Q: The target is a histidine phosphatase family protein from Cellvibrionales.

Target sequence: MTQTCVTTIDLLRHGECEGGLIFRGHTDSPLSDLGWQQMQQAIAAYPQPATHWQQIISSPLQRCSAFALQLSQNHNAALLLKPGLQEISFGDWDGCLTEQVQQQQPTAVSNFWQNPAKHTPPNGEPLTAFQQRVVHSWQKLVEQHRGEHSLVVSHGGVIRIILAHILQMPLRPLSYLSVPHACLSQIKIFQQAGSPDWPQLIFHQPLAQQHNS

Starting minibinder: DAVEGFRLAAALLMDPADSPEMVRLFAEEVRKYPEEEKEKVLKRMIEVFGHDPRLIEIFKEYSK

Modelled complex:
Amino acid sequence: MTQTCVTTIDLLRHGECEGGLIFRGHTDSPLSDLGWQQMQQAIAAYPQPATHWQQIISSPLQRCSAFALQLSQNHNAALLLKPGLQEISFGDWDGCLTEQVQQQQPTAVSNFWQNPAKHTPPNGEPLTAFQQRVVHSWQKLVEQHRGEHSLVVSHGGVIRIILAHILQMPLRPLSYLSVPHACLSQIKIFQQAGSPDWPQLIFHQPLAQQHNS
Amino acid sequence: DAVEGFRLAAALLMDPADSPEMVRLFAEEVRKYPEEEKEKVLKRMIEVFGHDPRLIEIFKEYSK
Repeated sequence: MTQTCVTTIDLLRHGECEGGLIFRGHTDSPLSDLGWQQMQQAIAAYPQPATHWQQIISSPLQRCSAFALQLSQNHNAALLLKPGLQEISFGDWDGCLTEQVQQQQPTAVSNFWQNPAKHTPPNGEPLTAFQQRVVHSWQKLVEQHRGEHSLVVSHGGVIRIILAHILQMPLRPLSYLSVPHACLSQIKIFQQAGSPDWPQLIFHQPLAQQHNS
Repeated sequence: DAVEGFRLAAALLMDPADSPEMVRLFAEEVRKYPEEEKEKVLKRMIEVFGHDPRLIEIFKEYSK
């Protein structure tokens, strides 16, 4: 008898960070006080009855992992850190003010604005390599946690890649996905032996207060 | 086109991706373009962001 297995993955983008308008890839900025409040509000506004996460899976960067740790303790859930869920590396631009890089490297910034899928920041992670890393990490965690309900705490770029993968979107229209701070999404994957997995986006819930900024 | 590149770059970079500050930075880059290209970019900005007149005014101001 073949039964459908349902794997449920929630995705939570980290909240606002300290440090201003920088290229924030692997730079390990902490959450601001507002960022903490945003993520707490997202969890409090979870749109389904009382949630049972068997595990909380997080990027190791502190803007994700600090909240994920607190949440794992509050929900008595395992915490799993997955480096494959880190944001894109901006290489030499990482941690730099965006305005300063634009003034100092005008040709490289111009190329990046024109086509970020083709033009990588110096020593940065190419967008196609980022896509491959995230999709690989996603596929592994879906398989490792079959039939379970997990929360993934990660970044805007990572969540856009996951959603685009589920929706079979190419890279250039990733900008069509609005994933603001503390946006909460749910994907269900319906799995049956002998059939391809059937993923479904169940909800995509940004915080209402982000419209006030 | 340059506006689609901007949308993708902003989506990867910034919080929030379509902020007034991001539009200002993009406009300052466009300022360096030939006038013919600035006009093409402005038309595309209006098509994509025209629902928010504030962003269009910022783009016009900083791309001069």

A: All structures and binding changes here are computed predictions, not measurements.

Q: What does A11E do to the binder?

A: Ala11, in helix 1, rests against the target's Arg160 and Ser175, and its backbone hydrogen-bonds to Arg160. The mutation is predicted to weaken binding greatly. The variant cannot be placed reliably on the target. Glutamate may simply be too large for this spot, even with an arginine nearby.

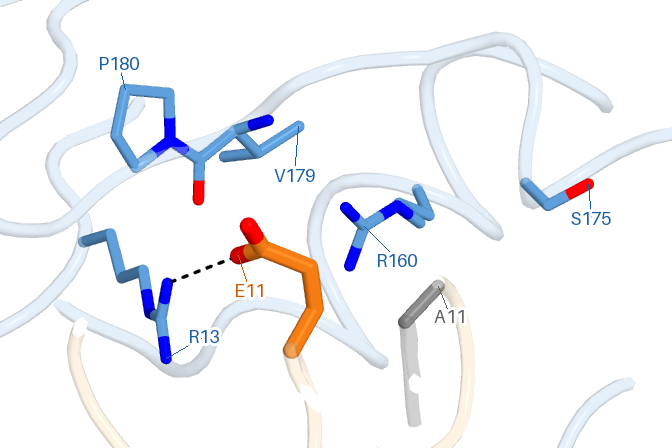
A11E near the target's Arg160 and Ser175, with the old side chain gray, the new one orange and target residues blue. Only one of the repeated predictions is pictured each time, with dashes for its possible hydrogen bonds; the text follows the consensus of the predictions, so the two can differ.

Q: What about R24P?

A: The binder's Arg24, in helix 2, forms a salt bridge with the target's Glu99. Proline is predicted to weaken binding, and the modelled complex is uncertain. Proline cannot make that bridge and tends to disrupt helices, so either effect could contribute.

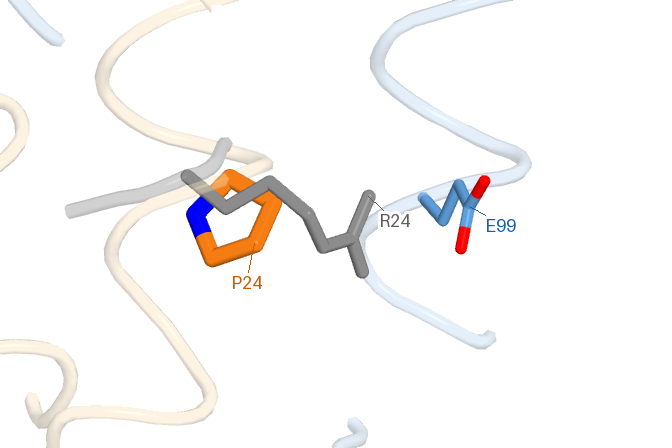
R24P overlaid on the parent's pose, beside the target's Glu99.

Q: And E4S?

A: Glu4, in the binder's first helix, only grazes the target's Arg172 and Tyr176. Serine is predicted to weaken binding sharply, with no dependable structure to inspect. Such light contacts do not explain so large a loss.

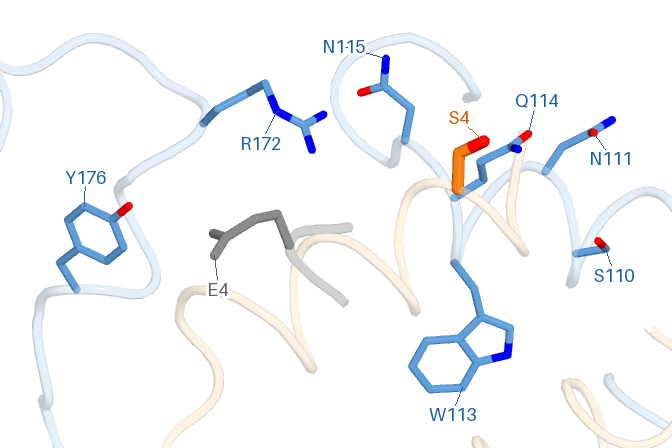
E4S overlaid on the parent's pose, with the target's Gln114, Arg172 and Tyr176.

Q: How does M14W fare?

A: Met14, in the loop after the binder's first helix, lies against the target's Leu21. Tryptophan is predicted to weaken binding. Its placement is unclear, but the bulky ring may be hard to accommodate.

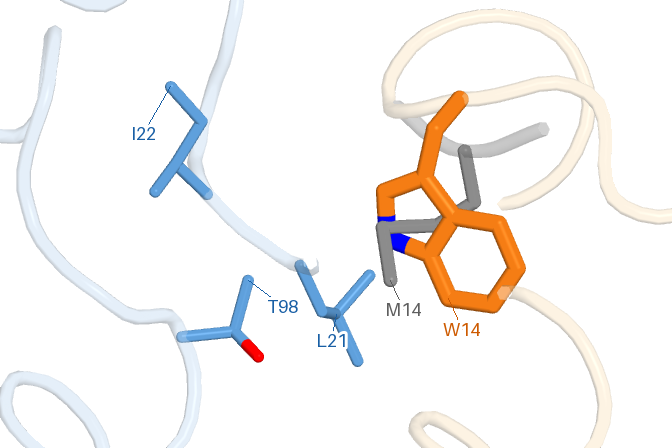
M14W with the target's Leu21, Ile22 and Thr98.

Q: What happens with E29D?

A: The binder's Glu29, in helix 2, hydrogen-bonds to the target's Ser110 and contacts both it and Trp113. Aspartate is predicted to strengthen binding greatly, and this variant becomes the parent for what follows.

Asp29 keeps those contacts. Elsewhere, the binder's Leu25 and Phe26 now reach the target's Thr98 and Trp113, respectively, and its Tyr33 hydrogen-bonds to the target's Gln114. A side chain one carbon shorter probably lets the helix settle closer.

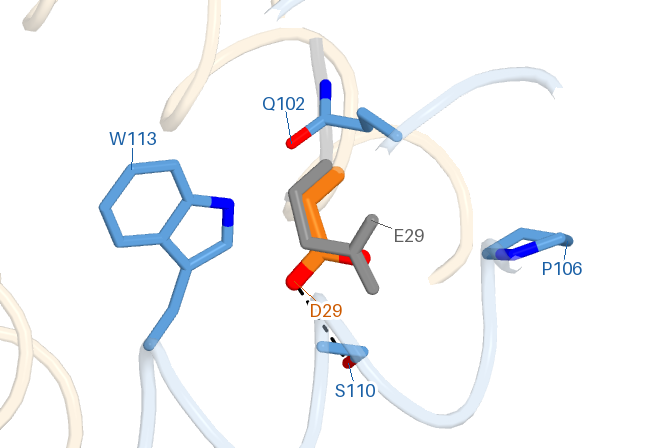
E29D with the target's Gln102, Ser110 and Trp113.

Q: What does D15I do on that background?

A: In this parent, the binder's loop residue Asp15 makes only marginal contact with the target's Arg13. The mutation is predicted to weaken binding. Ile15 meets the target's Leu21, and the binder's Met14 reaches the target's Gly156. However, the binder's Ala11 and Phe26 lose their packing against the target's Arg160 and Trp113, which may outweigh the gains.

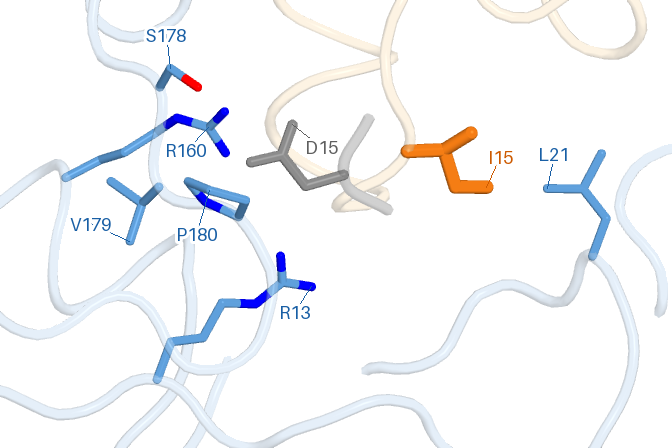
D15I with the target's Arg13, Leu21 and Arg160.

Q: And G5S?

A: Gly5, in the binder's first helix, brushes the target's Trp113, Gln114, Pro116 and Arg172. Serine is predicted to weaken binding severely. No trustworthy arrangement emerges, though the helix may pass too close to the target here to allow even a small side chain.

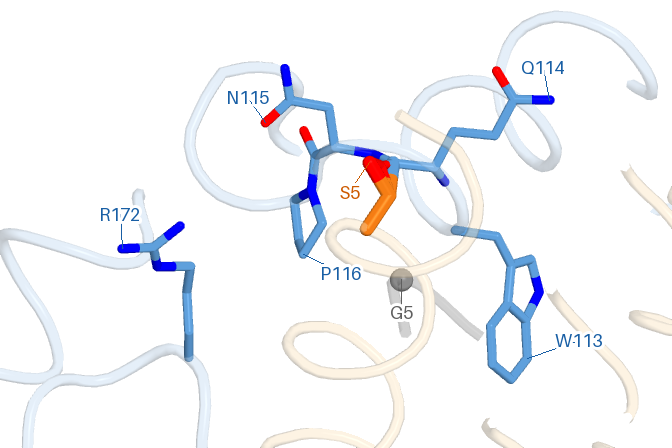
G5S with the target's Trp113, Gln114, Pro116 and Arg172.

Q: What about M14G?

A: The binder's Met14 now only skims the target's Arg13 and Leu21. Glycine is predicted to strengthen binding, so it joins E29D in the parent. The Gly14 backbone hydrogen-bonds to the target's Arg13. Glycine's small size and flexibility probably let the loop turn to make that bond.

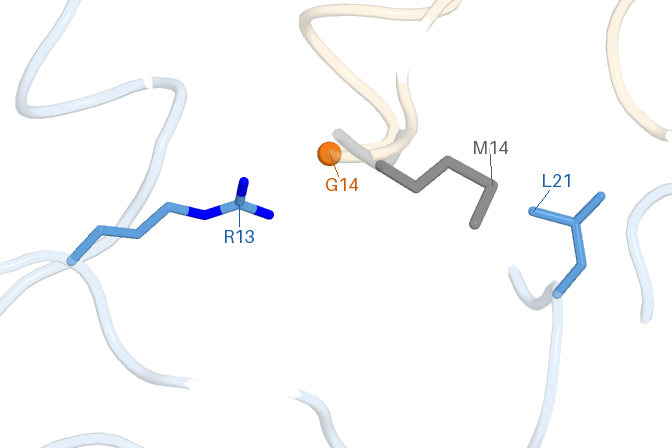
M14G with the target's Arg13 and Leu21.

Q: How does E21Q compare?

A: Glu21, in the binder's second helix, leans on the target's Leu21. Predicted binding is about the same, and the parent keeps glutamate. Gln21 makes the same contact, suggesting that the charge matters little. The binder's Leu8 gains a contact with the target's Leu174, while its Phe26 loses one with the target's Trp113.

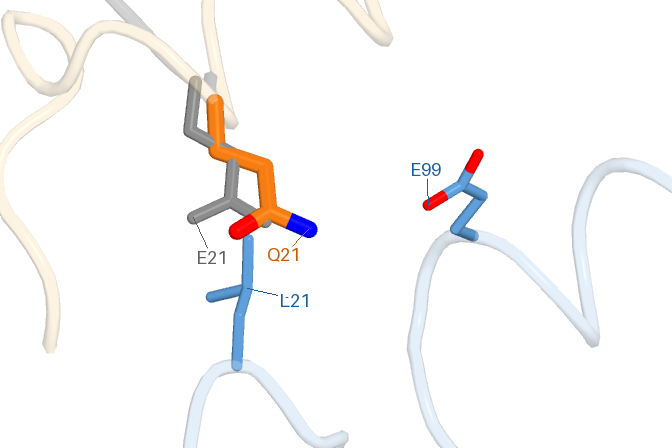
E21Q with the target's Leu21 and Glu99.

Q: What comes of L13I?

A: Leu13, at the end of the binder's first helix, sits among the target's Phe23, Phe90 and Trp113. Isoleucine is predicted to strengthen binding and is carried forward. It keeps those neighbors and adds the target's Phe112. Isoleucine branches closer to the backbone than leucine, a shape that seems to fit this aromatic pocket better.

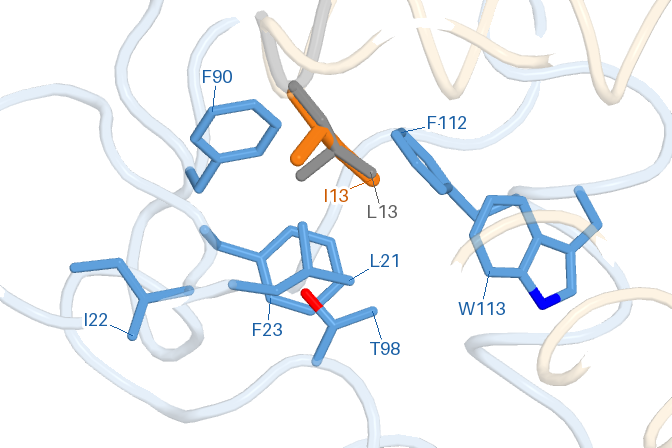
L13I with the target's Phe23, Phe90, Phe112 and Trp113.

Q: And R7A?

A: The binder's Arg7, in helix 1, lies along the target's Tyr176. Alanine leaves predicted binding essentially unchanged, so arginine stays. Ala7 just grazes the target's Ser175, which suggests that the tyrosine contact contributes little.

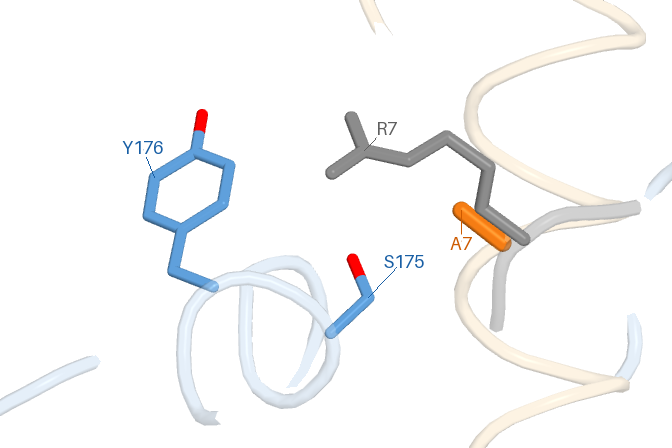
R7A with the target's Ser175 and Tyr176.

Q: What does D29Q do?

A: The binder's Asp29 hydrogen-bonds to the target's Ser110 and nestles against it and Trp113. Glutamine is predicted to weaken binding greatly. It still touches both residues and reaches the target's Gln102, but the hydrogen bond disappears, as does the one from the binder's Tyr33 to the target's Gln114. Glutamine and glutamate are both longer than aspartate and both fare worse, so length probably matters, perhaps along with charge.

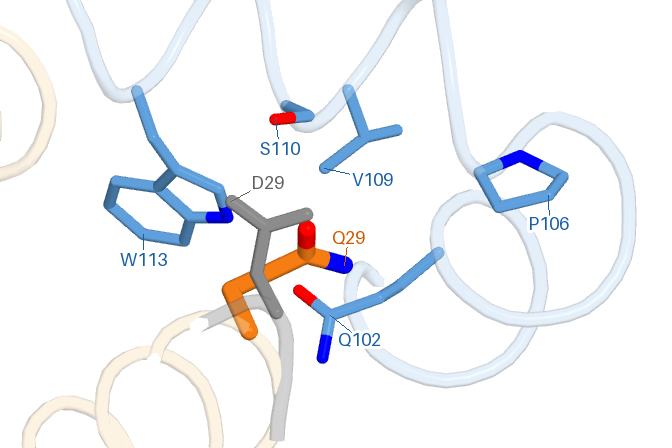
D29Q with the target's Gln102, Ser110 and Trp113.

Q: How about G14Y?

A: The binder's Gly14 makes a backbone hydrogen bond to the target's Arg13. Tyrosine is predicted to weaken binding. It trades that bond for contact with the target's Leu21. The binder's Asp15 leaves that leucine and forms salt bridges with the target's Arg13 and Arg160, while the binder's Ala11 and Leu12 lose packing against the target's Arg160 and Pro116. As with methionine and tryptophan, bulk here seems to hinder the loop's fit.

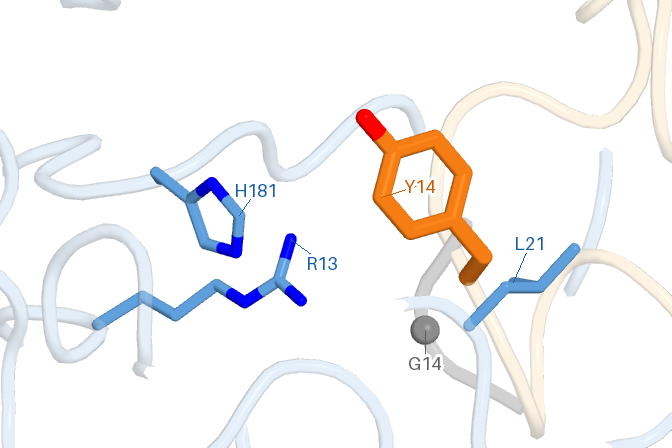
G14Y with the target's Arg13, Leu21 and His181.

Q: What happens with L12G?

A: Leu12, in the binder's first helix, presses against the target's Pro116 and Leu127. Glycine is predicted to weaken binding sharply, and the variant's position is unresolved. Removing the side chain likely leaves that hydrophobic patch uncovered and may loosen the helix.

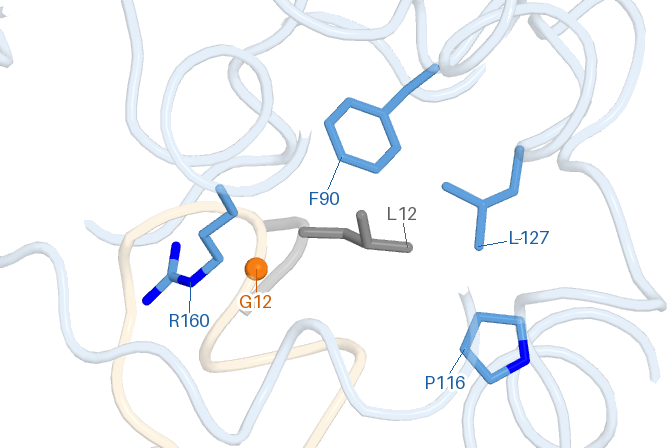
L12G overlaid on the parent's pose, with the target's Pro116 and Leu127.

Q: And L25R?

A: The binder's Leu25, in helix 2, contacts the target's Thr98 and Glu99, and its backbone hydrogen-bonds to the target's Gln102. Arginine is predicted to weaken binding greatly. It keeps the backbone bond and forms a salt bridge with Glu99, but the Thr98 contact goes, and the binder's Arg24 loses its own bridge to Glu99. The adjacent arginines probably compete for one partner, so packing is lost with no net gain in charge pairing.

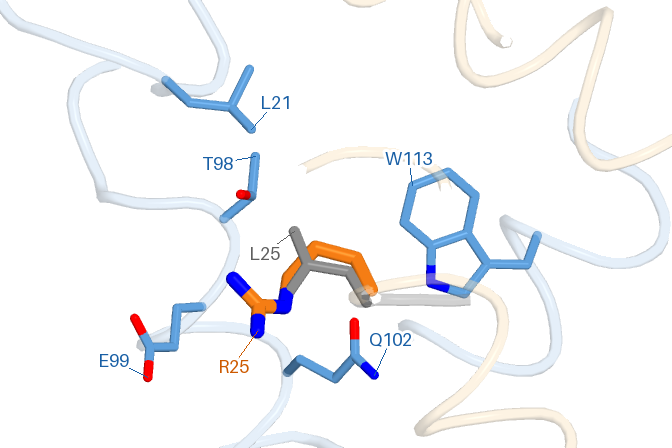
L25R with the target's Thr98, Glu99 and Gln102.

Q: Which variant ranks best overall?

A: L13I+M14G+E29D, which is predicted to bind far more strongly than the starting design and has a confidently modelled interface.

Its sequence: DAVEGFRLAAALIGDPADSPEMVRLFAEDVRKYPEEEKEKVLKRMIEVFGHDPRLIEIFKEYSK

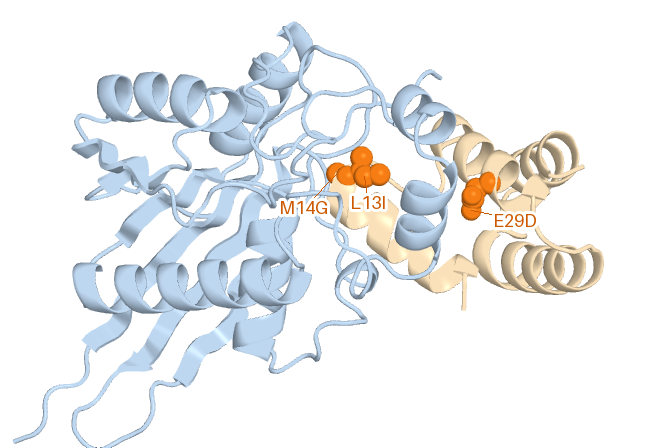
The whole final complex, with the target pale blue, the binder pale orange and the side chains that differ from the start as orange spheres.

Q: What does this target want from a binder?

A: The predictions favor hydrophobic coverage of the target's aromatic patch and nearby Pro116 and Leu127. On the binder, Phe6, Leu8, Ala9, Leu12 and Ile13 supply it from helix 1, and Met22 and Phe26 from helix 2, with isoleucine preferred over leucine at 13.

They also favor small residues where the binder appears to come close: Gly5, Ala11, and Gly14 with its backbone bond to the target's Arg13. In helix 2, they favor the short Asp29 facing the target's Ser110, and a nonpolar Leu25 beside Arg24, which pairs with the target's Glu99.

Binder positions 7 and 21 tolerate the mutations tried, while Glu4 is worth keeping for reasons the contacts leave unclear. The predictions disfavor serine at 5, glutamate at 11, glycine at 12, bulk at 14, isoleucine at 15, proline at 24, arginine at 25 and longer side chains at 29.